Biochemist: What chemical problem does this site pose? The target is a GNAT-family acetyltransferase from Eubacteriales, a family that uses acetyl-CoA as its acetyl donor.

Target sequence: MIRELRIEDKALFISMVKDFYESEAVLHNIPIENTINTFNEINSSSPYIKGYLMEDQGEAAGYGLVSFTYSNEANGLVVLIEELYIRENFRGLGFGGKFIDFIIMEFSSQAKRFRLELSKKNKSAEKLYLRKGFIPLEYNQMIYDL

Structural biologist: The site joins three kinds of surface. The glycine-rich stretch G92 to G97 offers mostly backbone, with L93 as a greasy exception. K98, K127, R131 and K132 make the area strongly basic, with D101 as a local acid. L130, F134 and I135 add nonpolar surface. A binder has to satisfy the charge and the exposed backbone while still burying some grease.

Biochemist: And the binder is an 82-residue miniprotein.

Starting binder sequence: MSILELARDILENYEIIDDDDAVIDDDFSLVDDDGLAINVRELPNGAIQIRARYRDDGEIRYYYITIYRDGEVYVFRARRRR

Predicted complex (target, then binder):
Amino acid sequence: MIRELRIEDKALFISMVKDFYESEAVLHNIPIENTINTFNEINSSSPYIKGYLMEDQGEAAGYGLVSFTYSNEANGLVVLIEELYIRENFRGLGFGGKFIDFIIMEFSSQAKRFRLELSKKNKSAEKLYLRKGFIPLEYNQMIYDL
Amino acid sequence: MSILELARDILENYEIIDDDDAVIDDDFSLVDDDGLAINVRELPNGAIQIRARYRDDGEIRYYYITIYRDGEVYVFRARRRR
Repeated sequence: MIRELRIEDKALFISMVKDFYESEAVLHNIPIENTINTFNEINSSSPYIKGYLMEDQGEAAGYGLVSFTYSNEANGLVVLIEELYIRENFRGLGFGGKFIDFIIMEFSSQAKRFRLELSKKNKSAEKLYLRKGFIPLEYNQMIYDL
Repeated sequence: MSILELARDILENYEIIDDDDAVIDDDFSLVDDDGLAINVRELPNGAIQIRARYRDDGEIRYYYITIYRDGEVYVFRARRRR
């Protein structure tokens, strides 16, 4: 089952995000303050970000975060799949694919593009997205931290 | 070429990518006489997904095929759950 995060999920969300940022799926860890701020944003009726919980028989299997932007190139709303984390005991059971299916079906009437970033180290995620019909986008990304 | 014949041709001619996370839980609705059963779904972006069960000499193997609108094809080794 996939549902939106609720205020009661705070401790669970923080725990899973910590595990995600310690994994090989990400390039670097983050301070806990980032996660608290993100949880508050998710629960503030944000126009920028939504968070989801994946559950299996009452147990948390993982979480997903999506964000939203507008792209002239795509001619409309773009849904970015920001984070997708499956807890170790729930891997190999198809939860990642089900999350992608859910997001595509949830937003297909509104969005013109789904987009994500993929660490070169995360080969299993690359296979997932290729199975789900994604293709590489040939732009490089650059950042300017303040 | 029927969709069953296309799926068989793809399975015979394309590199099969190992994928520990490719899981099939769908029923197979199209079957040929030679041990192939498939489920076909069109994605909102026009790509075609084929989930396949292939029986050969009593051995059952599962595959996940994605066919993009431009004709590019990926084939993944999959597992069945339930």

Structural biologist: Its acidic loop, D18 to D25, faces the basic residues and the glycine stretch, while its strands cover R131, K132 and the L130 to I135 region. Everything we say about structure and binding here is computed; none of it has been measured at the bench.

Biochemist: Start in the acidic loop. D19 sits against the target's K127 and forms a salt bridge with R131. What does D19A do?

Structural biologist: The mutant is predicted to bind more weakly, so the parent sequence stays. The alanine has no charge to offer R131, and the modelled complex no longer settles into a reliable arrangement. Loss of the salt bridge is the likely reason.

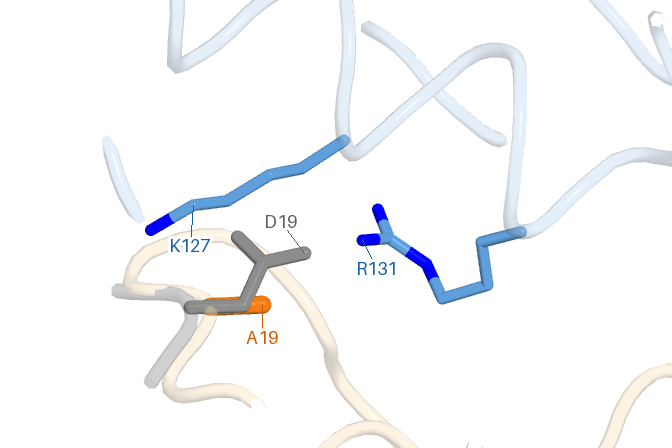
D19A on the binder, with the target's K127 and R131 drawn; the old side chain is gray, the new one orange and the target blue. Throughout, dashed lines are the polar contacts of just the one model drawn; a bond that most other predictions lack is treated as absent in the text.

Biochemist: Two residues earlier, I17 rests on the target's K127. What about I17Y?

Structural biologist: Predicted affinity falls sharply, and the parent is unchanged. Isoleucine makes a compact nonpolar contact with K127; with tyrosine, no dependable placement of the binder emerges. Perhaps the larger, more polar side chain does not fit there.

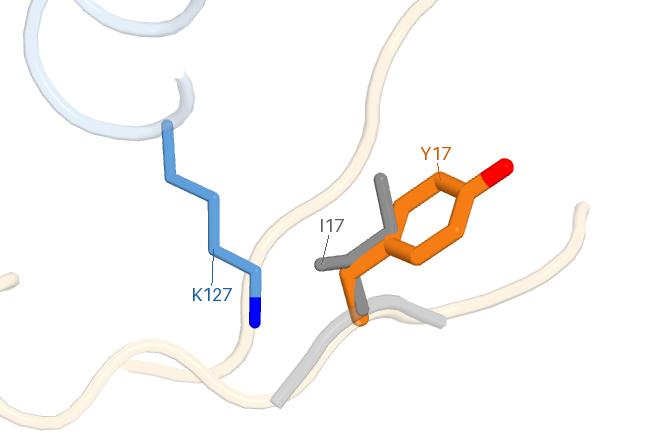
I17Y on the binder, with the target's K127 drawn.

Biochemist: D25, at the far end of the loop, forms a salt bridge with the target's K98. Consider D25V.

Structural biologist: This mutant is predicted to bind far more weakly and is dropped. Valine cannot pair with a lysine's charge, which probably matters here, and the predicted complex loses its definition.

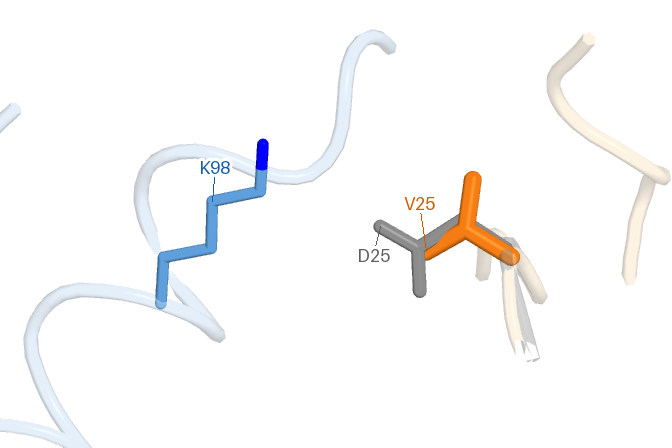
D25V on the binder, with the target's K98 drawn.

Biochemist: Back to position 19, this time with a polar but uncharged side chain: D19Q.

Structural biologist: A large drop in predicted affinity, so D19 remains. Glutamine is polar but neutral, so the salt bridge to the target's R131 cannot form, and again the model gives no trustworthy pose. That fits a need for negative charge, though it doesn't explain why glutamine fares worse than alanine.

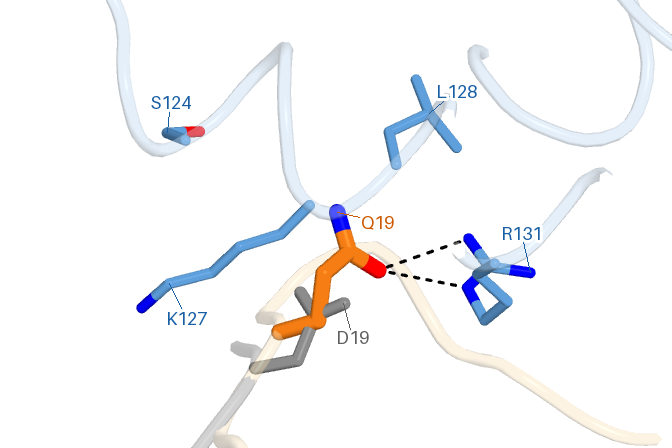
D19Q on the binder, with the target's S124, K127, L128 and R131 drawn.

Biochemist: D21 uses its side chain to hydrogen-bond the backbone of the target's G92, and its own backbone to hydrogen-bond R131. What happens with D21Q?

Structural biologist: The mutant is predicted to bind much more weakly, and the parent sequence stands. Neither hydrogen bond can be counted on, because the complex is no longer confidently placed. Glutamine can still hydrogen-bond, so the missing charge, the extra length or both may be at fault.

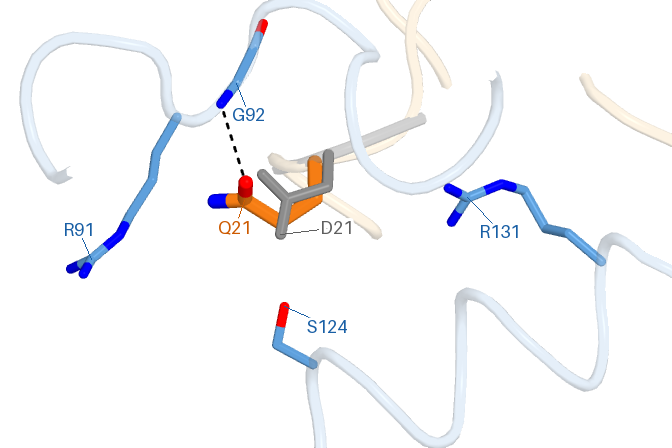
D21Q on the binder, with the target's R91, G92, S124 and R131 drawn.

Biochemist: Now strand 4. Y68 hydrogen-bonds the backbone of the target's L130 and F134 and lies against G133, F134 and I135. Y68F removes only the hydroxyl.

Structural biologist: Predicted affinity is essentially unchanged, so the parent is kept. Phenylalanine loses both hydrogen bonds but keeps all three packing contacts. The aromatic ring probably does most of the work here. The binder's R51 also no longer sits close to the like-charged K132.

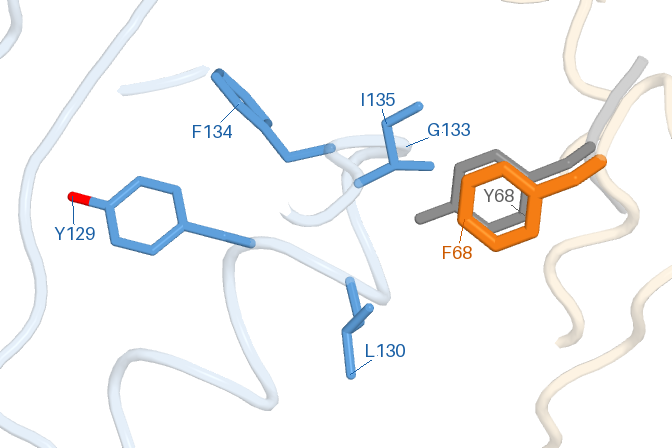
Y68F on the binder, with the target's Y129, L130, G133, F134 and I135 drawn.

Biochemist: Near the C-terminus, R81 only grazes the target's L93. R81K preserves the positive charge.

Structural biologist: Even so, the mutant is predicted to bind more weakly, and R81 stays. The model loses its confident pose, yet the parent's slight contact with L93 gives little to lose. The contacts don't explain this result.

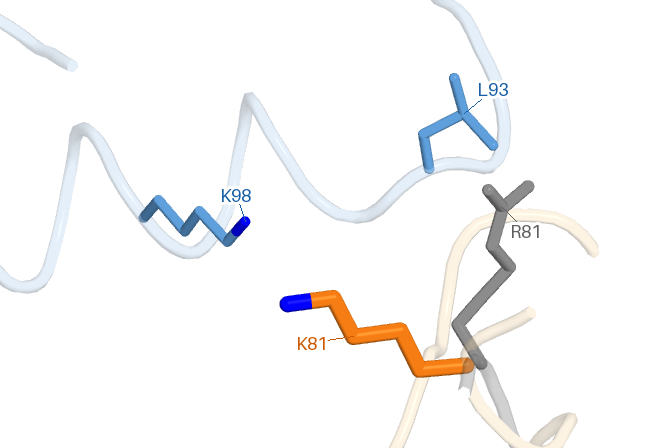
R81K on the binder, with the target's L93 and K98 drawn.

Biochemist: Q49, on strand 3, hydrogen-bonds the backbone of the target's R131. Q49E swaps a neutral amide for an acid.

Structural biologist: This one is predicted to bind more tightly, and it becomes the new parent sequence. The hydrogen bond to R131 goes, and a salt bridge to the target's K132 takes its place, a plausible source of the gain on such a basic surface. There is a cost: E49 also lies near D101, another acid. Elsewhere, R81 gains a hydrogen bond to the backbone of L93, while D21 loses its backbone bond to R131.

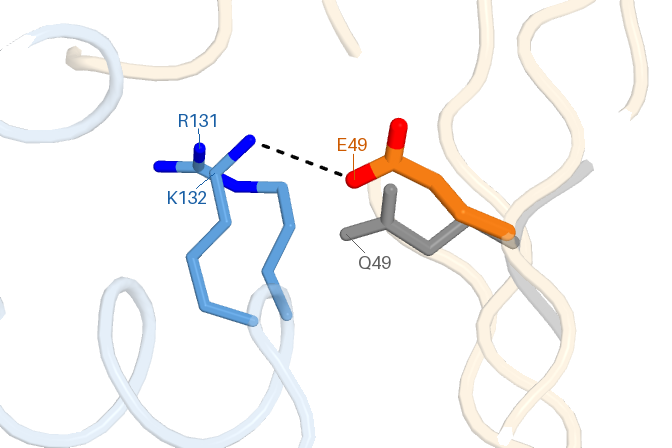
Q49E on the binder, with the target's R131 and K132 drawn.

Biochemist: With E49 in place, Y68F can be asked again. The tyrosine still has its two backbone hydrogen bonds and its packing.

Structural biologist: There is again no real difference in predicted affinity, and the parent keeps Y68. As before, the hydrogen bonds to L130 and F134 disappear while the contacts with G133, F134 and I135 persist. The hydroxyl seems dispensable in either background.

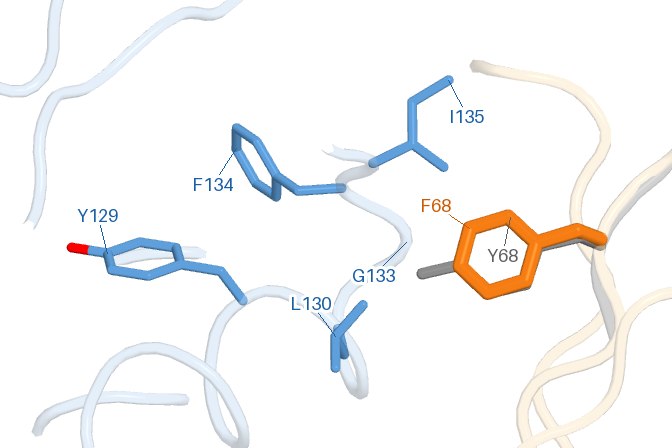
Y68F on the binder carrying E49, with the target's Y129, L130, G133, F134 and I135 drawn.

Biochemist: Position 19 once more. D19E keeps the acid and lengthens the side chain.

Structural biologist: Predicted affinity rises, and E19 joins E49 in the parent. Glutamate keeps the salt bridge to the target's R131 and the contact with K127, and it also reaches L128. The extra length, with the charge retained, is the likely advantage. Nearby, D20 now hydrogen-bonds S124 and D21 regains its backbone bond to R131. E49 is no longer listed close to D101, though R81 loses its bond to L93.

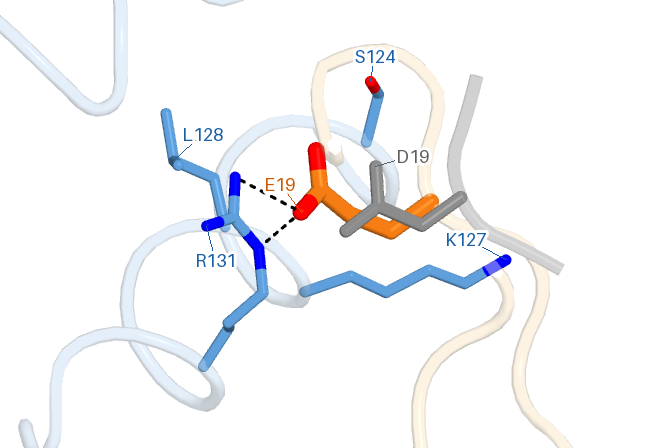
D19E on the binder, with the target's S124, K127, L128 and R131 drawn.

Biochemist: In this parent, R81 forms a salt bridge with the target's D56 but sits near the like-charged K98. What does R81Y change?

Structural biologist: Very little: predicted affinity stays about level, and the parent is retained. Tyrosine gives up the salt bridge and the awkward proximity to K98, and packs against L93 instead. Those changes may roughly cancel. D20 also loses its hydrogen bond to S124.

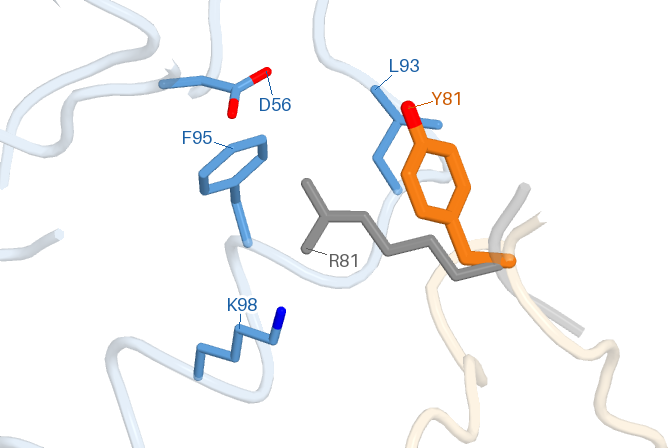
R81Y on the binder, with the target's D56, L93, F95 and K98 drawn.

Biochemist: D21 now hydrogen-bonds the backbone of the target's G94, G96 and G97, packs against G94, and keeps its backbone bond to R131. Try D21T.

Structural biologist: The mutant is predicted to bind far more weakly, so D21 stays. Threonine makes only slight contact with G94, L128 and R131, and the whole set of hydrogen bonds is gone. R81 recovers its bond to L93, and R51 moves out of K132's vicinity, but neither compensates. As with glutamine, a neutral side chain appears to be a poor stand-in for the aspartate.

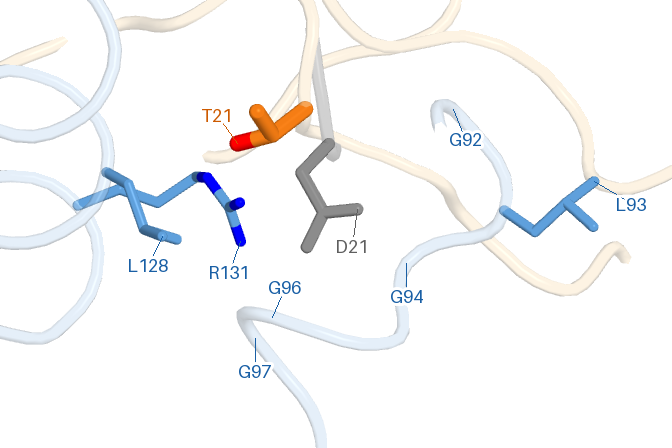
D21T on the binder, with the target's G92, L93, G94, G96, G97, L128 and R131 drawn.

Biochemist: Next door, the small A22 lies against the target's R131. A22M adds a long nonpolar side chain.

Structural biologist: Predicted affinity drops steeply, and the parent is unchanged. The methionine complex has no well-defined pose. Size is the obvious suspect, since alanine is already in contact with R131 and may leave little room.

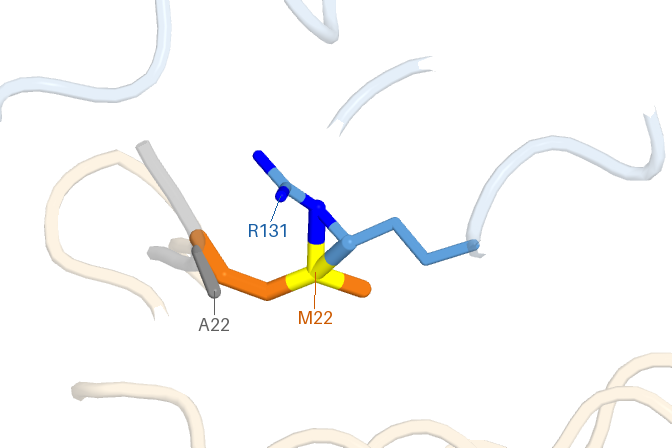
A22M on the binder, with the target's R131 drawn.

Biochemist: On strand 5, F76 covers the target's K127, L130 and R131. F76D puts an acid among those basic residues.

Structural biologist: It is predicted to bind much more weakly and is set aside. The added charge does not make up for the lost ring, and the complex is no longer modelled with confidence. A small, charged side chain probably cannot cover the same nonpolar surface.

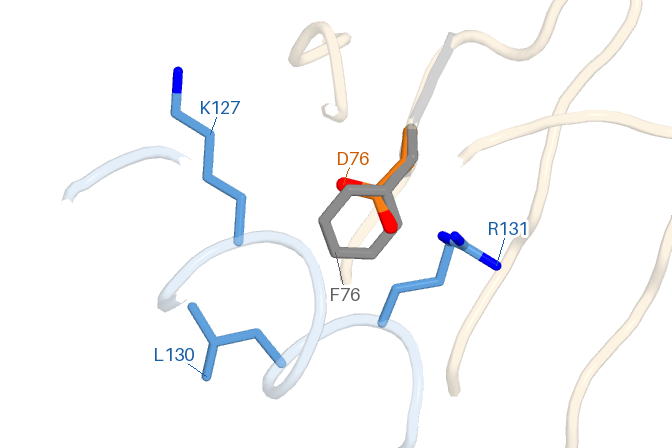
F76D laid onto the parent's pose, with the target's K127, L130 and R131 drawn.

Biochemist: F76L is the gentler question, because it stays nonpolar.

Structural biologist: It too brings a large predicted loss, and F76 remains. Leucine is greasy but lacks the aromatic ring, and no confident pose survives. Hydrophobicity alone therefore seems insufficient; the ring's size or aromatic character appears to matter.

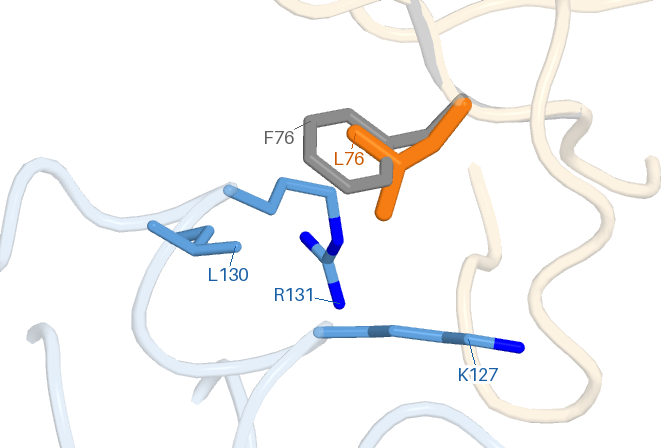
F76L laid onto the parent's pose, with the target's K127, L130 and R131 drawn.

Biochemist: E19 now touches K127 and L128 and pairs with R131. E19F trades that charge for an aromatic ring.

Structural biologist: Predicted affinity falls heavily, and the parent keeps E19. Phenylalanine cannot form the salt bridge to R131, and the predicted placement becomes unreliable. Alanine, glutamine and phenylalanine all lack the acid, and all do worse than the parent they replace.

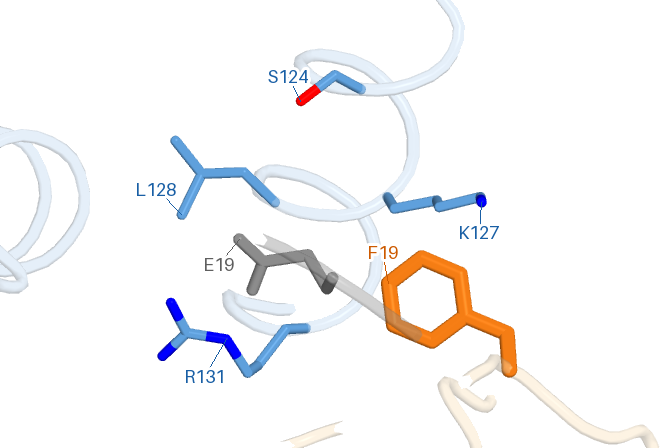
E19F laid onto the parent's pose, with the target's S124, K127, L128 and R131 drawn.

Biochemist: A47, on strand 3, has no steady contact with the target. A47V adds a little nonpolar bulk.

Structural biologist: The mutant is predicted to bind more tightly and becomes the parent sequence. Valine now packs on the target's G133, probably because it is large enough to reach it. Y68 adds a contact with L130 and R81 regains its bond to L93, while T66 no longer packs on R131. The contacts alone can't say how much each shift contributes.

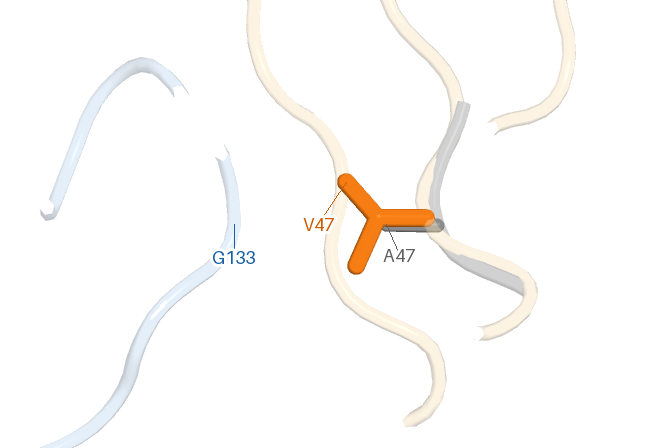
A47V on the binder, with the target's G133 drawn.

Biochemist: So which sequence is the overall best?

Structural biologist: The one carrying D19E, Q49E and A47V, predicted to bind far more tightly than the starting design.

Final binder sequence: MSILELARDILENYEIIDEDDAVIDDDFSLVDDDGLAINVRELPNGVIEIRARYRDDGEIRYYYITIYRDGEVYVFRARRRR

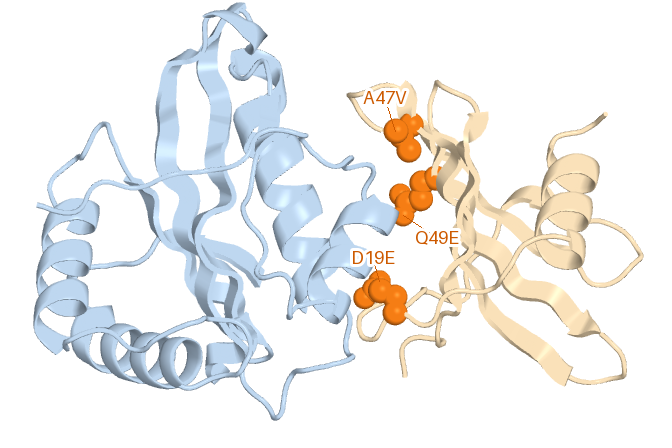
The whole final complex, with the target pale blue, the binder pale orange and the side chains that differ from the start shown as orange spheres.

Biochemist: What does this target want from a binder?

Structural biologist: The predictions favor acids placed precisely against its basic surface. Position 19 wants a negative charge, with glutamate favored over aspartate, to pair with R131. Position 49 favors glutamate, facing K132. D21 should stay as it is, since its side chain serves the glycine-rich backbone and both neutral replacements fail in the model.

Biochemist: And the nonpolar positions?

Structural biologist: F76 should keep its aromatic ring over K127, L130 and R131. Position 68 needs a ring too, as far as the tests go, but tolerates losing the hydroxyl. Position 47 favors valine over alanine, against G133. I17 and A22 are best left compact, though each rests on a single substitution.

Biochemist: Where is the advice weakest?

Structural biologist: At 81, where tyrosine matches arginine but lysine does worse, for no clear reason. D25 is also uncertain: valine is predicted to be harmful in the starting design, yet the final model no longer lists the salt bridge to K98. I would keep the aspartate, with that doubt attached. Above all, avoid neutralizing the acids at 19 and 21, shrinking the ring at 76, or adding bulk at 17 and 22.